Client: My target is a restriction endonuclease type IV Mrr domain-containing protein, possibly just one domain of it: MTGYEFEHFLKTLFGKMGYRVEHTKLSGDQGADLIISKLGEKIVVQAKRQSAKINNKAIQQAVAAVKHYGADRGMVVTNSQFTRSAVELANSNNIELLNRSELQKLIGKYF

My starting binder is this nanobody: QVQLQESGGGLVQAGGSLRLSCAASGNINSRSTMGWYRQAPGKEREFVAAIIYKGNAEYADSVKGRFTISRDNAKNTVYLQMNSLKPEDTAVYYCASGFPLYWGQGTQVTVSS

Computed backbone of the complex, before any changes:
Amino acid sequence: MTGYEFEHFLKTLFGKMGYRVEHTKLSGDQGADLIISKLGEKIVVQAKRQSAKINNKAIQQAVAAVKHYGADRGMVVTNSQFTRSAVELANSNNIELLNRSELQKLIGKYF
Amino acid sequence: QVQLQESGGGLVQAGGSLRLSCAASGNINSRSTMGWYRQAPGKEREFVAAIIYKGNAEYADSVKGRFTISRDNAKNTVYLQMNSLKPEDTAVYYCASGFPLYWGQGTQVTVSS
């Protein structure tokens, strides 16, 4: 699955969950690939398709993207895993994390 | 990492009321959407209500006007006020959080006629 296919898949998944989904103009560069919204809540989503674990840098980028896009919350979604330090940083910064197994649970529920 | 603890379920006569509570712990800064789902015997789990951090709420059509969801952000607690209960509302009610990624153990609500 390519990075393009991963983002398209996530757009479909979030749509099935009832979110309005938008692509960012400069995905990845601003620390967000998608903006999803529901009930007046805006969430910036960073999609990370890679084999290596996601580290603190991705979390820091998501935090910055929340401010940049004026969003209410941030999220990082990956087909891989997060390092322990990334999990700790996300928890302290109100960034939602979806790793491979959590993503698979959502797939099972909505597809 | 998020733990959800429901309470307030029980047996009530049709037309009665119950108030469910769900306290979230483990991620005290969570601004995730919180909500309720329910599952009746032999049926799939269905959406009941959800509330975002800002307080806006969504309801299933079957409960609109009878159920009210609210949240206390300082306590990381969500409530479901269920009025005008019907036998069809009988189910296990599950608290959900984290986009609804995390689930509580459920609390039984039984509405007798």

Where do they meet?

Consultant: The site combines a hydrophobic patch, including target Met17, Tyr19, Met75 and Leu98, with acidic Glu96 and Glu102 and accessible backbone from Leu39 to Glu41. The binder's CDR3 covers the patch, CDR2 lies along that backbone, and CDR1 meets target Arg73. Numbering is sequential along each chain, without an antibody scheme. All structures and binding effects here are computed predictions, not laboratory measurements.

Client: After I52T and N56R in CDR2, how well does the nanobody bind?

Consultant: Probably about as well as before. Binder Ile52 rests against target Leu39 and Glu41, and binder Asn56 hydrogen-bonds to the Leu39 backbone. The mutant cannot be placed reliably, so what replaces those contacts is unclear. The parent sequence, meaning the best design so far, stays unchanged.

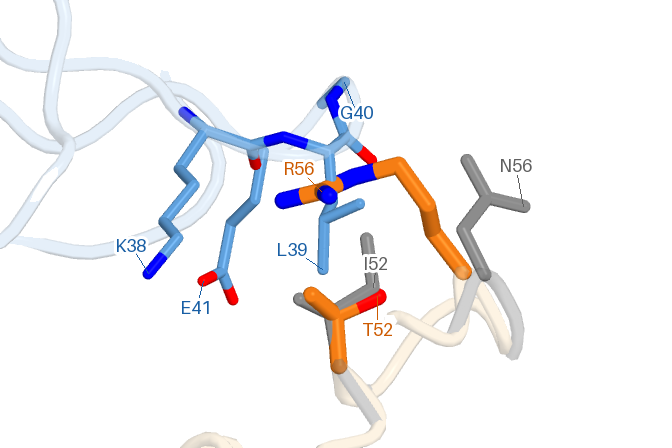
I52T and N56R are overlaid on the earlier pose beside target Leu39, Gly40 and Glu41, with old side chains gray, new ones orange and target residues blue. Throughout, dashed lines are the polar contacts of just the one model drawn; a bond that most other predictions lack is treated as absent in the text.

Client: Does binding rise after F99W in CDR3?

Consultant: No, it is predicted to fall. Binder Phe99 nestles among target Phe14, Met17, Tyr19, Ile36, Met75 and Leu98. Tryptophan may be too bulky for that space, although its position is uncertain.

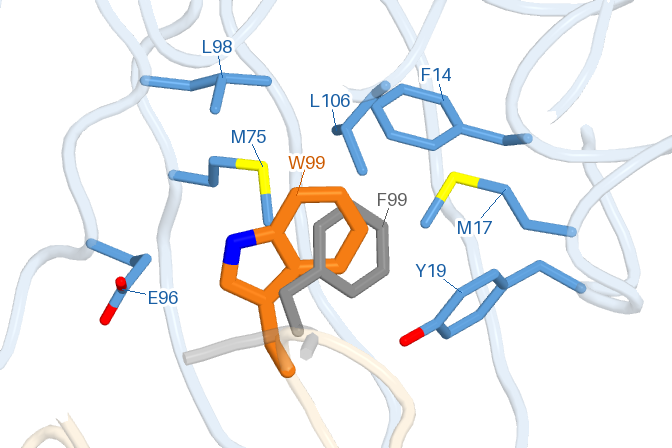
F99W is shown with target residues including Met17, Tyr19, Met75 and Leu98.

Client: Would Y53I in CDR2 disrupt binding?

Consultant: Yes, weaker binding is expected. Binder Tyr53 has no consistent target contact at this stage, and the mutant has no dependable pose, so contacts leave the loss unexplained.

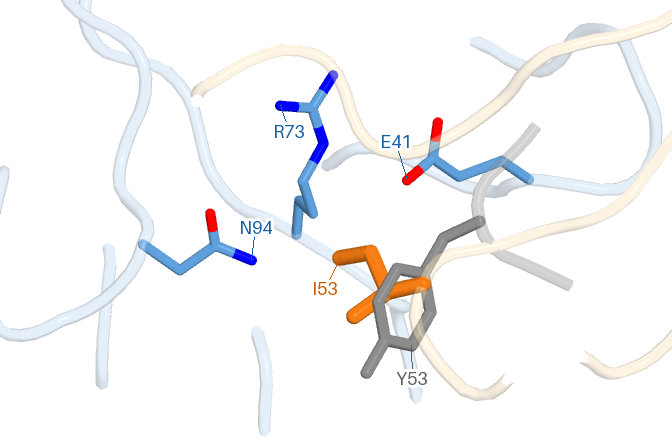
Y53I is shown with target Glu41, Arg73 and Asn94.

Client: Would P100K in CDR3 be a gain or a loss?

Consultant: A predicted gain, and it enters the parent sequence. Binder Pro100 only grazes the target, whereas lysine hydrogen-bonds to the target Leu97 backbone and forms a salt bridge with Glu102. A positive charge plausibly suits this acidic area. Binder Phe99 also reaches target Ile43, while binder Ser32 loses its hydrogen bond to target Glu96.

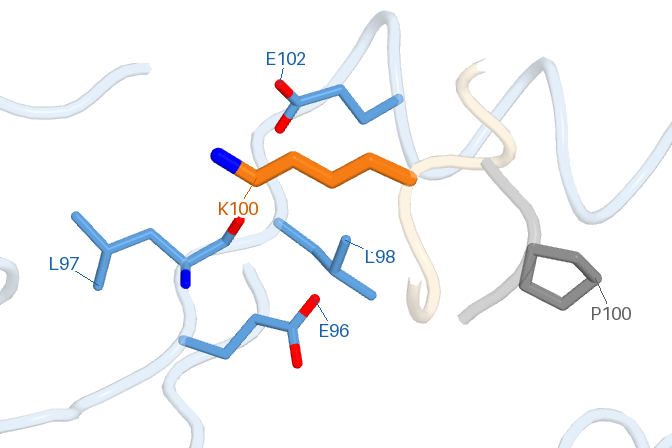
P100K is shown near target Leu97 and Glu102, with the old binder overlaid on the new pose.

Client: With R31S in CDR1 and I52V in CDR2, how well does it bind?

Consultant: It is predicted to bind better, and both substitutions are kept. Binder Ser31 retains arginine's backbone hydrogen bond to target Arg73, and binder Val52 still touches target Leu39 and Glu41. Binder Tyr53 now lies against target Arg73 and Asn94 and bonds through its backbone to Glu41, though binder Glu58 loses its salt bridge to target Lys38. Smaller side chains may let the loops settle closer, but neither substitution can be credited alone.

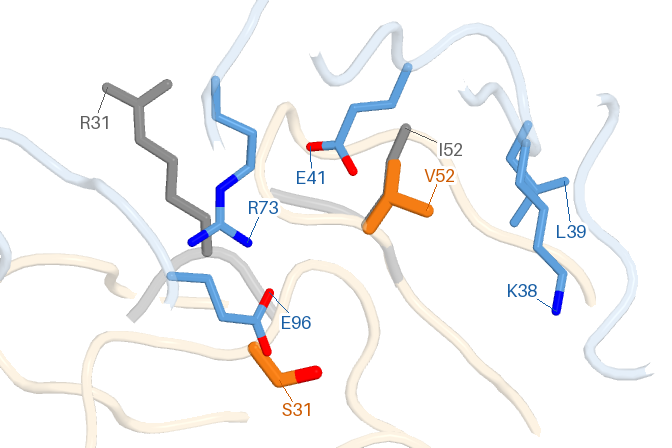
R31S and I52V are shown near target Leu39, Glu41 and Arg73, with the old binder overlaid on the new pose.

Client: Does I28L in CDR1 raise binding?

Consultant: No, predicted binding stays flat, so binder Ile28 remains. It only brushes target Asn91, and leucine finds no lasting contact, which suggests a peripheral position.

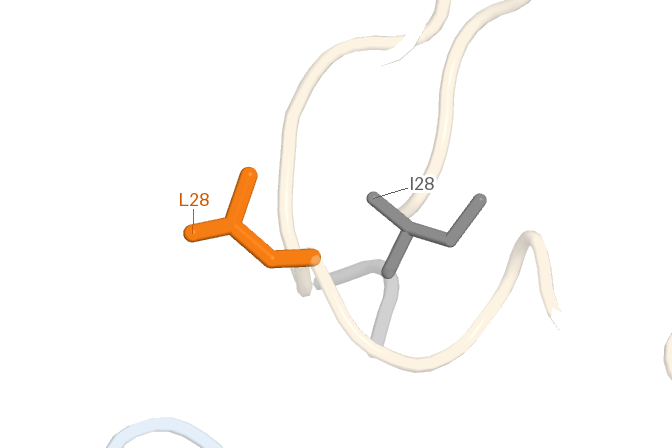
I28L is shown with no target residue close enough to draw.

Client: Would N56Y in CDR2 disrupt binding?

Consultant: Yes, severely, according to the prediction. Binder Asn56 touches target Leu39 and hydrogen-bonds to its backbone, whereas tyrosine simply leans on target Gly40. Binder Lys54 also loses its packing and backbone hydrogen bond with target Glu41, so the ring may displace the loop.

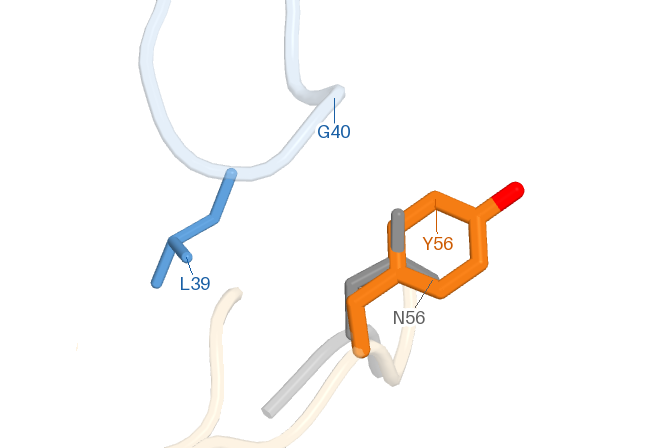
N56Y is shown with target Leu39 and Gly40.

Client: Is S32R in CDR1 a gain or a loss?

Consultant: Neither is predicted, so binder Ser32 stays. Serine makes only glancing contact with target Arg73 and Glu96, while arginine presses against both and hydrogen-bonds to Asn94. The cost of immobilizing a long, charged side chain may cancel the benefit.

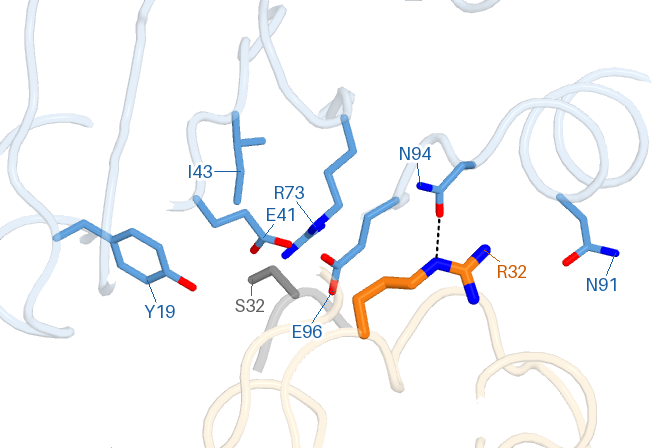
S32R is shown with target residues including Arg73, Asn94 and Glu96.

Client: How well does it bind after V52N?

Consultant: It is expected to bind less well. Asparagine swaps valine's packing against target Leu39 for a hydrogen bond to its backbone, but binder Tyr53 and Lys54 both lose their backbone bonds to target Glu41. A nonpolar side chain seems to seat this loop better.

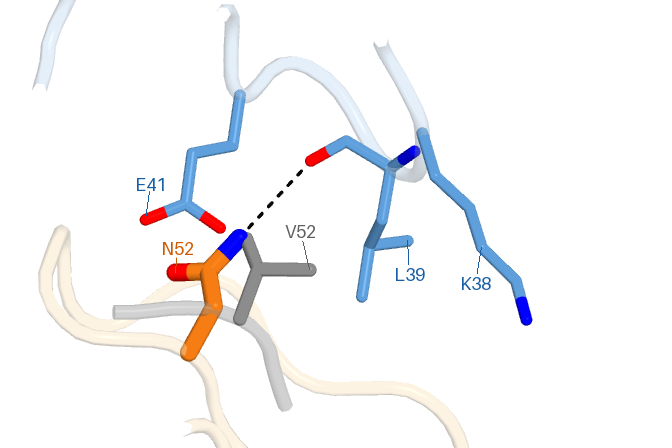
V52N is shown with target Lys38, Leu39 and Glu41.

Client: Does binding rise with F99P and L101S together in CDR3?

Consultant: No, it is predicted to fall sharply. Binder Phe99 fills the hydrophobic patch, and binder Leu101 lies along the target helix at Glu102, Lys105 and Leu106. Losing so much nonpolar surface is a likely cause, but the mutant's pose is unresolved and the two effects cannot be separated.

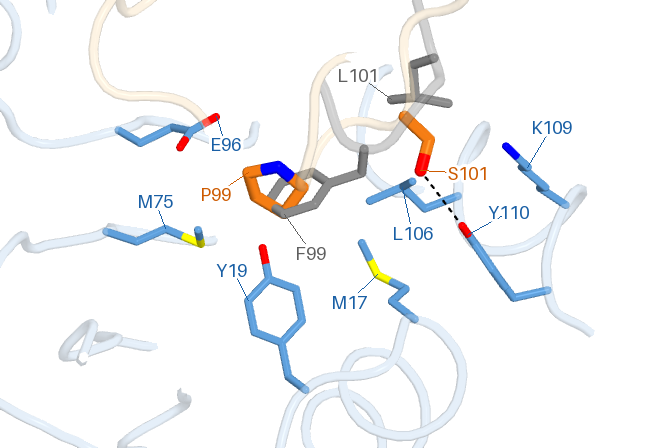
F99P and L101S are shown with target residues including Met17, Tyr19, Met75 and Leu106.

Client: Would N56F disrupt binding?

Consultant: Yes, modelled binding weakens. Phenylalanine touches target Leu39 and Gly40, but its ring cannot replace asparagine's hydrogen bond. As with tyrosine, binder Lys54 loses its hold on target Glu41.

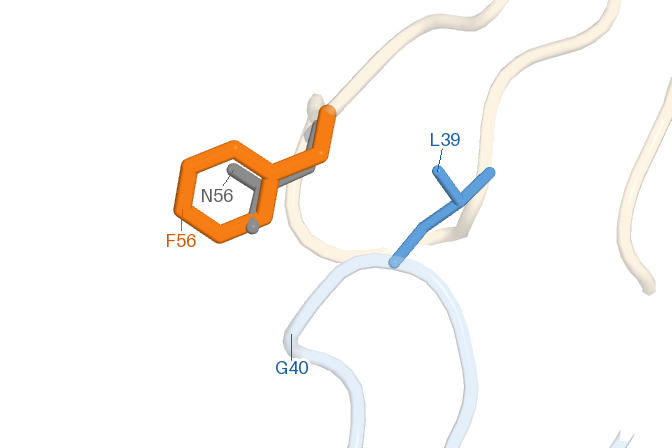
N56F is shown with target Leu39 and Gly40.

Client: Would Y53I with L101F be a gain or a loss?

Consultant: A large predicted loss. Binder Ile53 gives up tyrosine's hydrogen bonds to target Glu41 and Asn94 and scarcely reaches Arg73. Binder Phe101 stays on the helix, exchanging target Glu102 for Lys109. Y53I alone is unfavorable in the starting design, so it probably contributes, but the share of L101F is unknown.

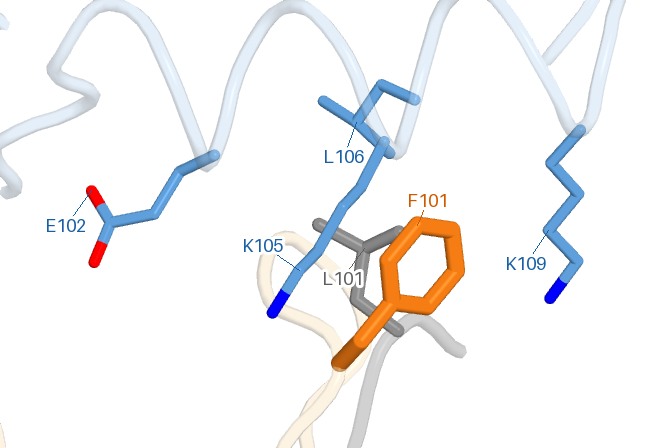
L101F is shown with target Glu102, Lys105, Leu106 and Lys109.

Client: How well does the V52T mutant bind?

Consultant: Less well than the parent sequence, by the prediction. Threonine resembles valine in shape and still meets target Leu39 and Glu41, yet binder Lys54 loses its backbone bond to Glu41. The hydroxyl may unsettle the loop, though context seems to matter, given the neutral prediction for I52T with N56R.

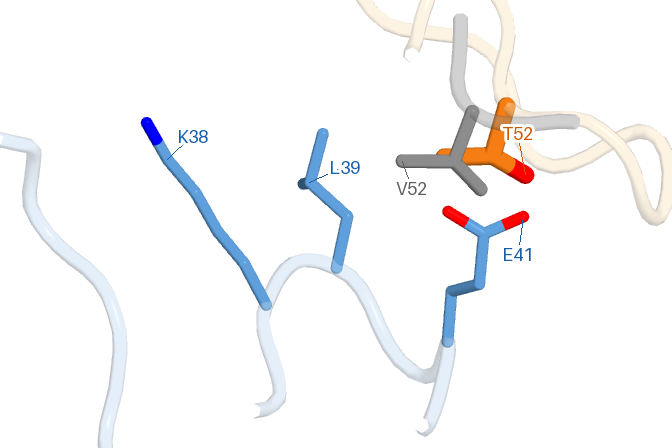
V52T is shown with target Lys38, Leu39 and Glu41.

Client: Does binding increase after A57M in CDR2?

Consultant: No, it is expected to drop. Binder Ala57 has no stable target contact, and methionine merely skims target Leu39. The contacts offer no clear explanation.

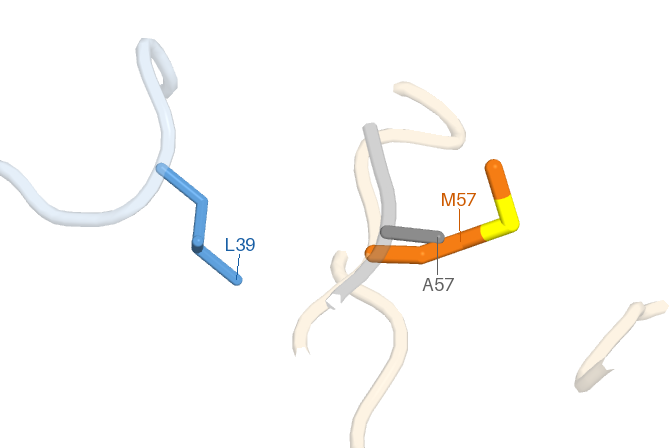
A57M is shown with target Leu39.

Client: Would N56P disturb binding?

Consultant: Yes, predicted binding is far weaker, and the mutant has no trustworthy pose. Proline cannot donate asparagine's hydrogen bond to the target Leu39 backbone, and its rigid ring may distort CDR2.

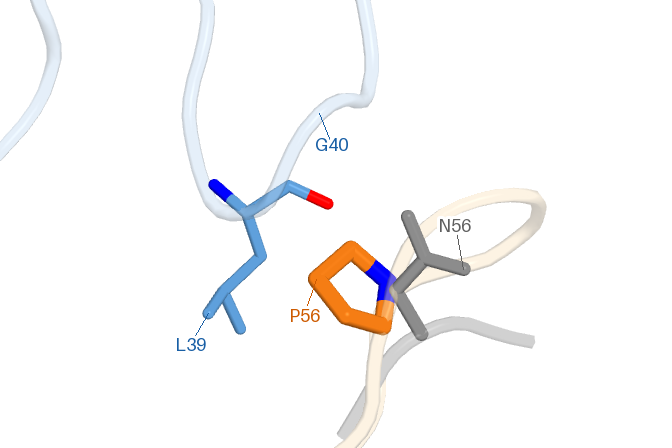
N56P is overlaid on the earlier pose beside target Leu39 and Gly40.

Client: Would K54H in CDR2 with F99I in CDR3 be a gain or a loss?

Consultant: A large predicted loss. Binder Lys54 hydrogen-bonds to target Gly40 and Glu41 and forms a salt bridge with Asp72. Histidine is shorter and mostly uncharged, while isoleucine lacks the broad ring that binder Phe99 sets into the hydrophobic patch. Either could matter, and the mutant cannot be placed with confidence.

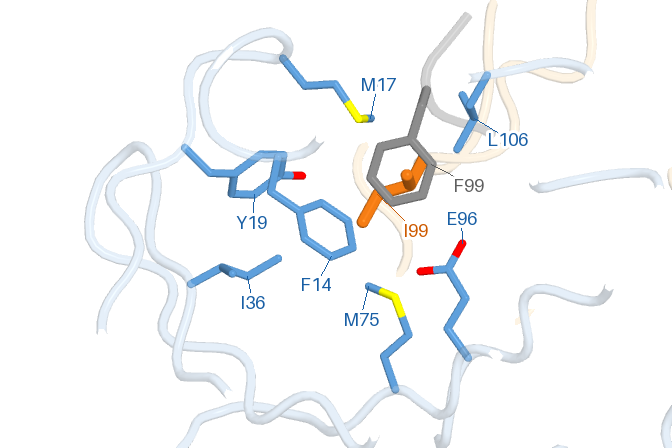
F99I is shown with target residues including Phe14, Met17, Tyr19 and Met75.

Client: After G98K in CDR3, how well does the nanobody bind?

Consultant: Computed binding improves, and the substitution joins the parent sequence. Where glycine makes no regular contact, binder Lys98 lies against target Glu96, hydrogen-bonds to the Leu97 backbone and forms a salt bridge with Glu102. Its reach and its ability to donate hydrogen bonds appear to complement this acidic area.

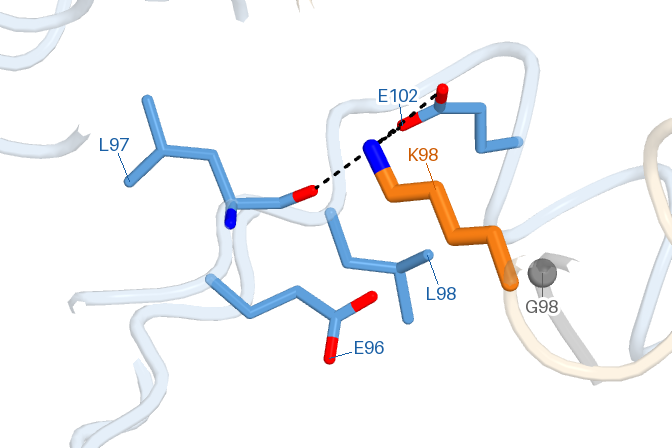
G98K is shown with target Glu96, Leu97, Leu98 and Glu102.

Client: Does binding rise after M34K in CDR1?

Consultant: Yes, it is predicted to rise greatly, and this mutant becomes the parent sequence. Neither side chain consistently touches the target, so the effect is presumably indirect. Binder Asn29 and Ser30 gain hydrogen bonds to target Asn91 and Asn94 respectively, and binder Phe99 regains target Phe14. CDR1 may shift, but the contacts do not show why.

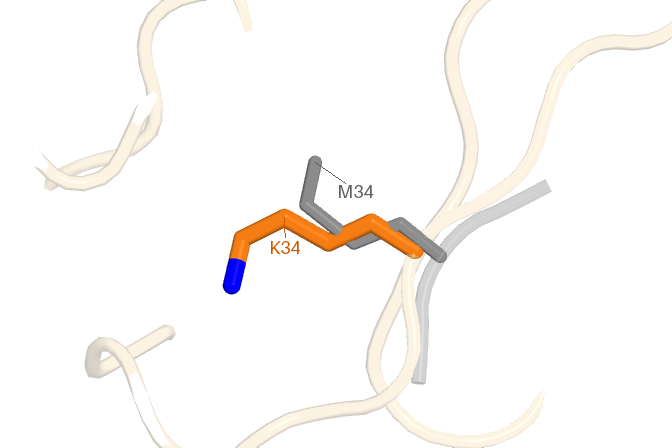
M34K is shown with no target residue close enough to draw.

Client: Would K98H disrupt binding?

Consultant: No, predicted binding looks undisturbed, and binder Lys98 stays. Histidine keeps the bond to the target Leu97 backbone and replaces the salt bridge with hydrogen bonds to target Glu96 and Glu102. Hydrogen bonding may therefore serve as well as a full charge.

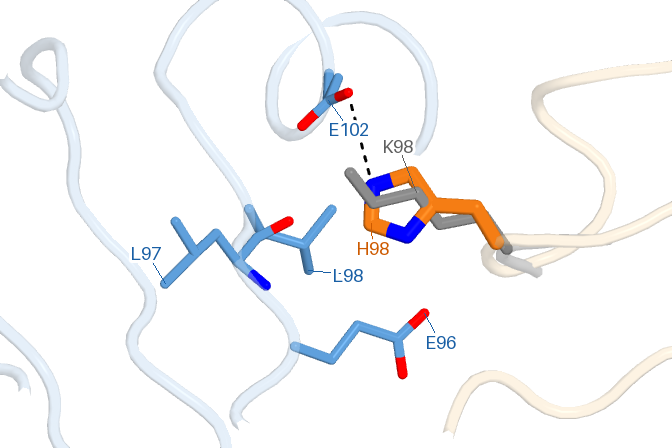
K98H is shown with target Glu96, Leu97, Leu98 and Glu102.

Client: Which design comes out best?

Consultant: The one carrying R31S, M34K, I52V, G98K and P100K, which has a confidently modelled interface and is predicted to bind far better than the start: QVQLQESGGGLVQAGGSLRLSCAASGNINSSSTKGWYRQAPGKEREFVAAIVYKGNAEYADSVKGRFTISRDNAKNTVYLQMNSLKPEDTAVYYCASKFKLYWGQGTQVTVSS

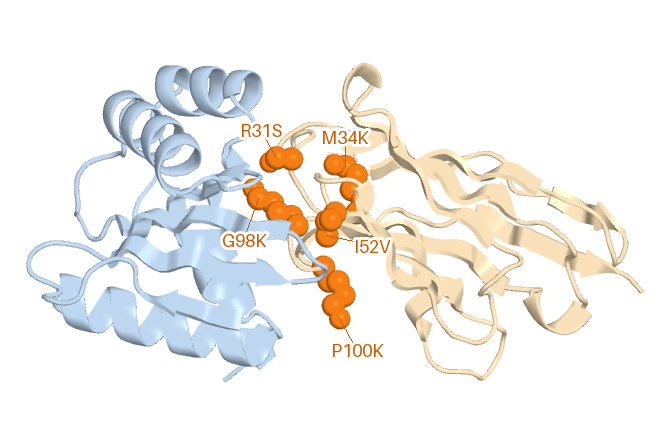
The whole final complex shows the target in pale blue and the binder in pale orange, with side chains that differ from the start as orange spheres.

Client: What does this target want from a binder?

Consultant: In CDR3, the predictions favor Phe99 in the hydrophobic patch, Leu101 against the helix, and lysine or histidine at 98 facing target Glu96 and Glu102. Binder Lys100 is favored too, although it ends up bonding through its backbone to target Lys109. In CDR2, they favor small, nonpolar Val52 with Tyr53, Lys54 and Asn56, which hydrogen-bond along target Leu39 to Glu41. In CDR1, they favor polar residues from 29 to 32, apparently helped by Lys34.

They disfavor replacing binder Phe99, aromatic rings or proline at 56, polar replacements for Val52, isoleucine at 53 and methionine at 57.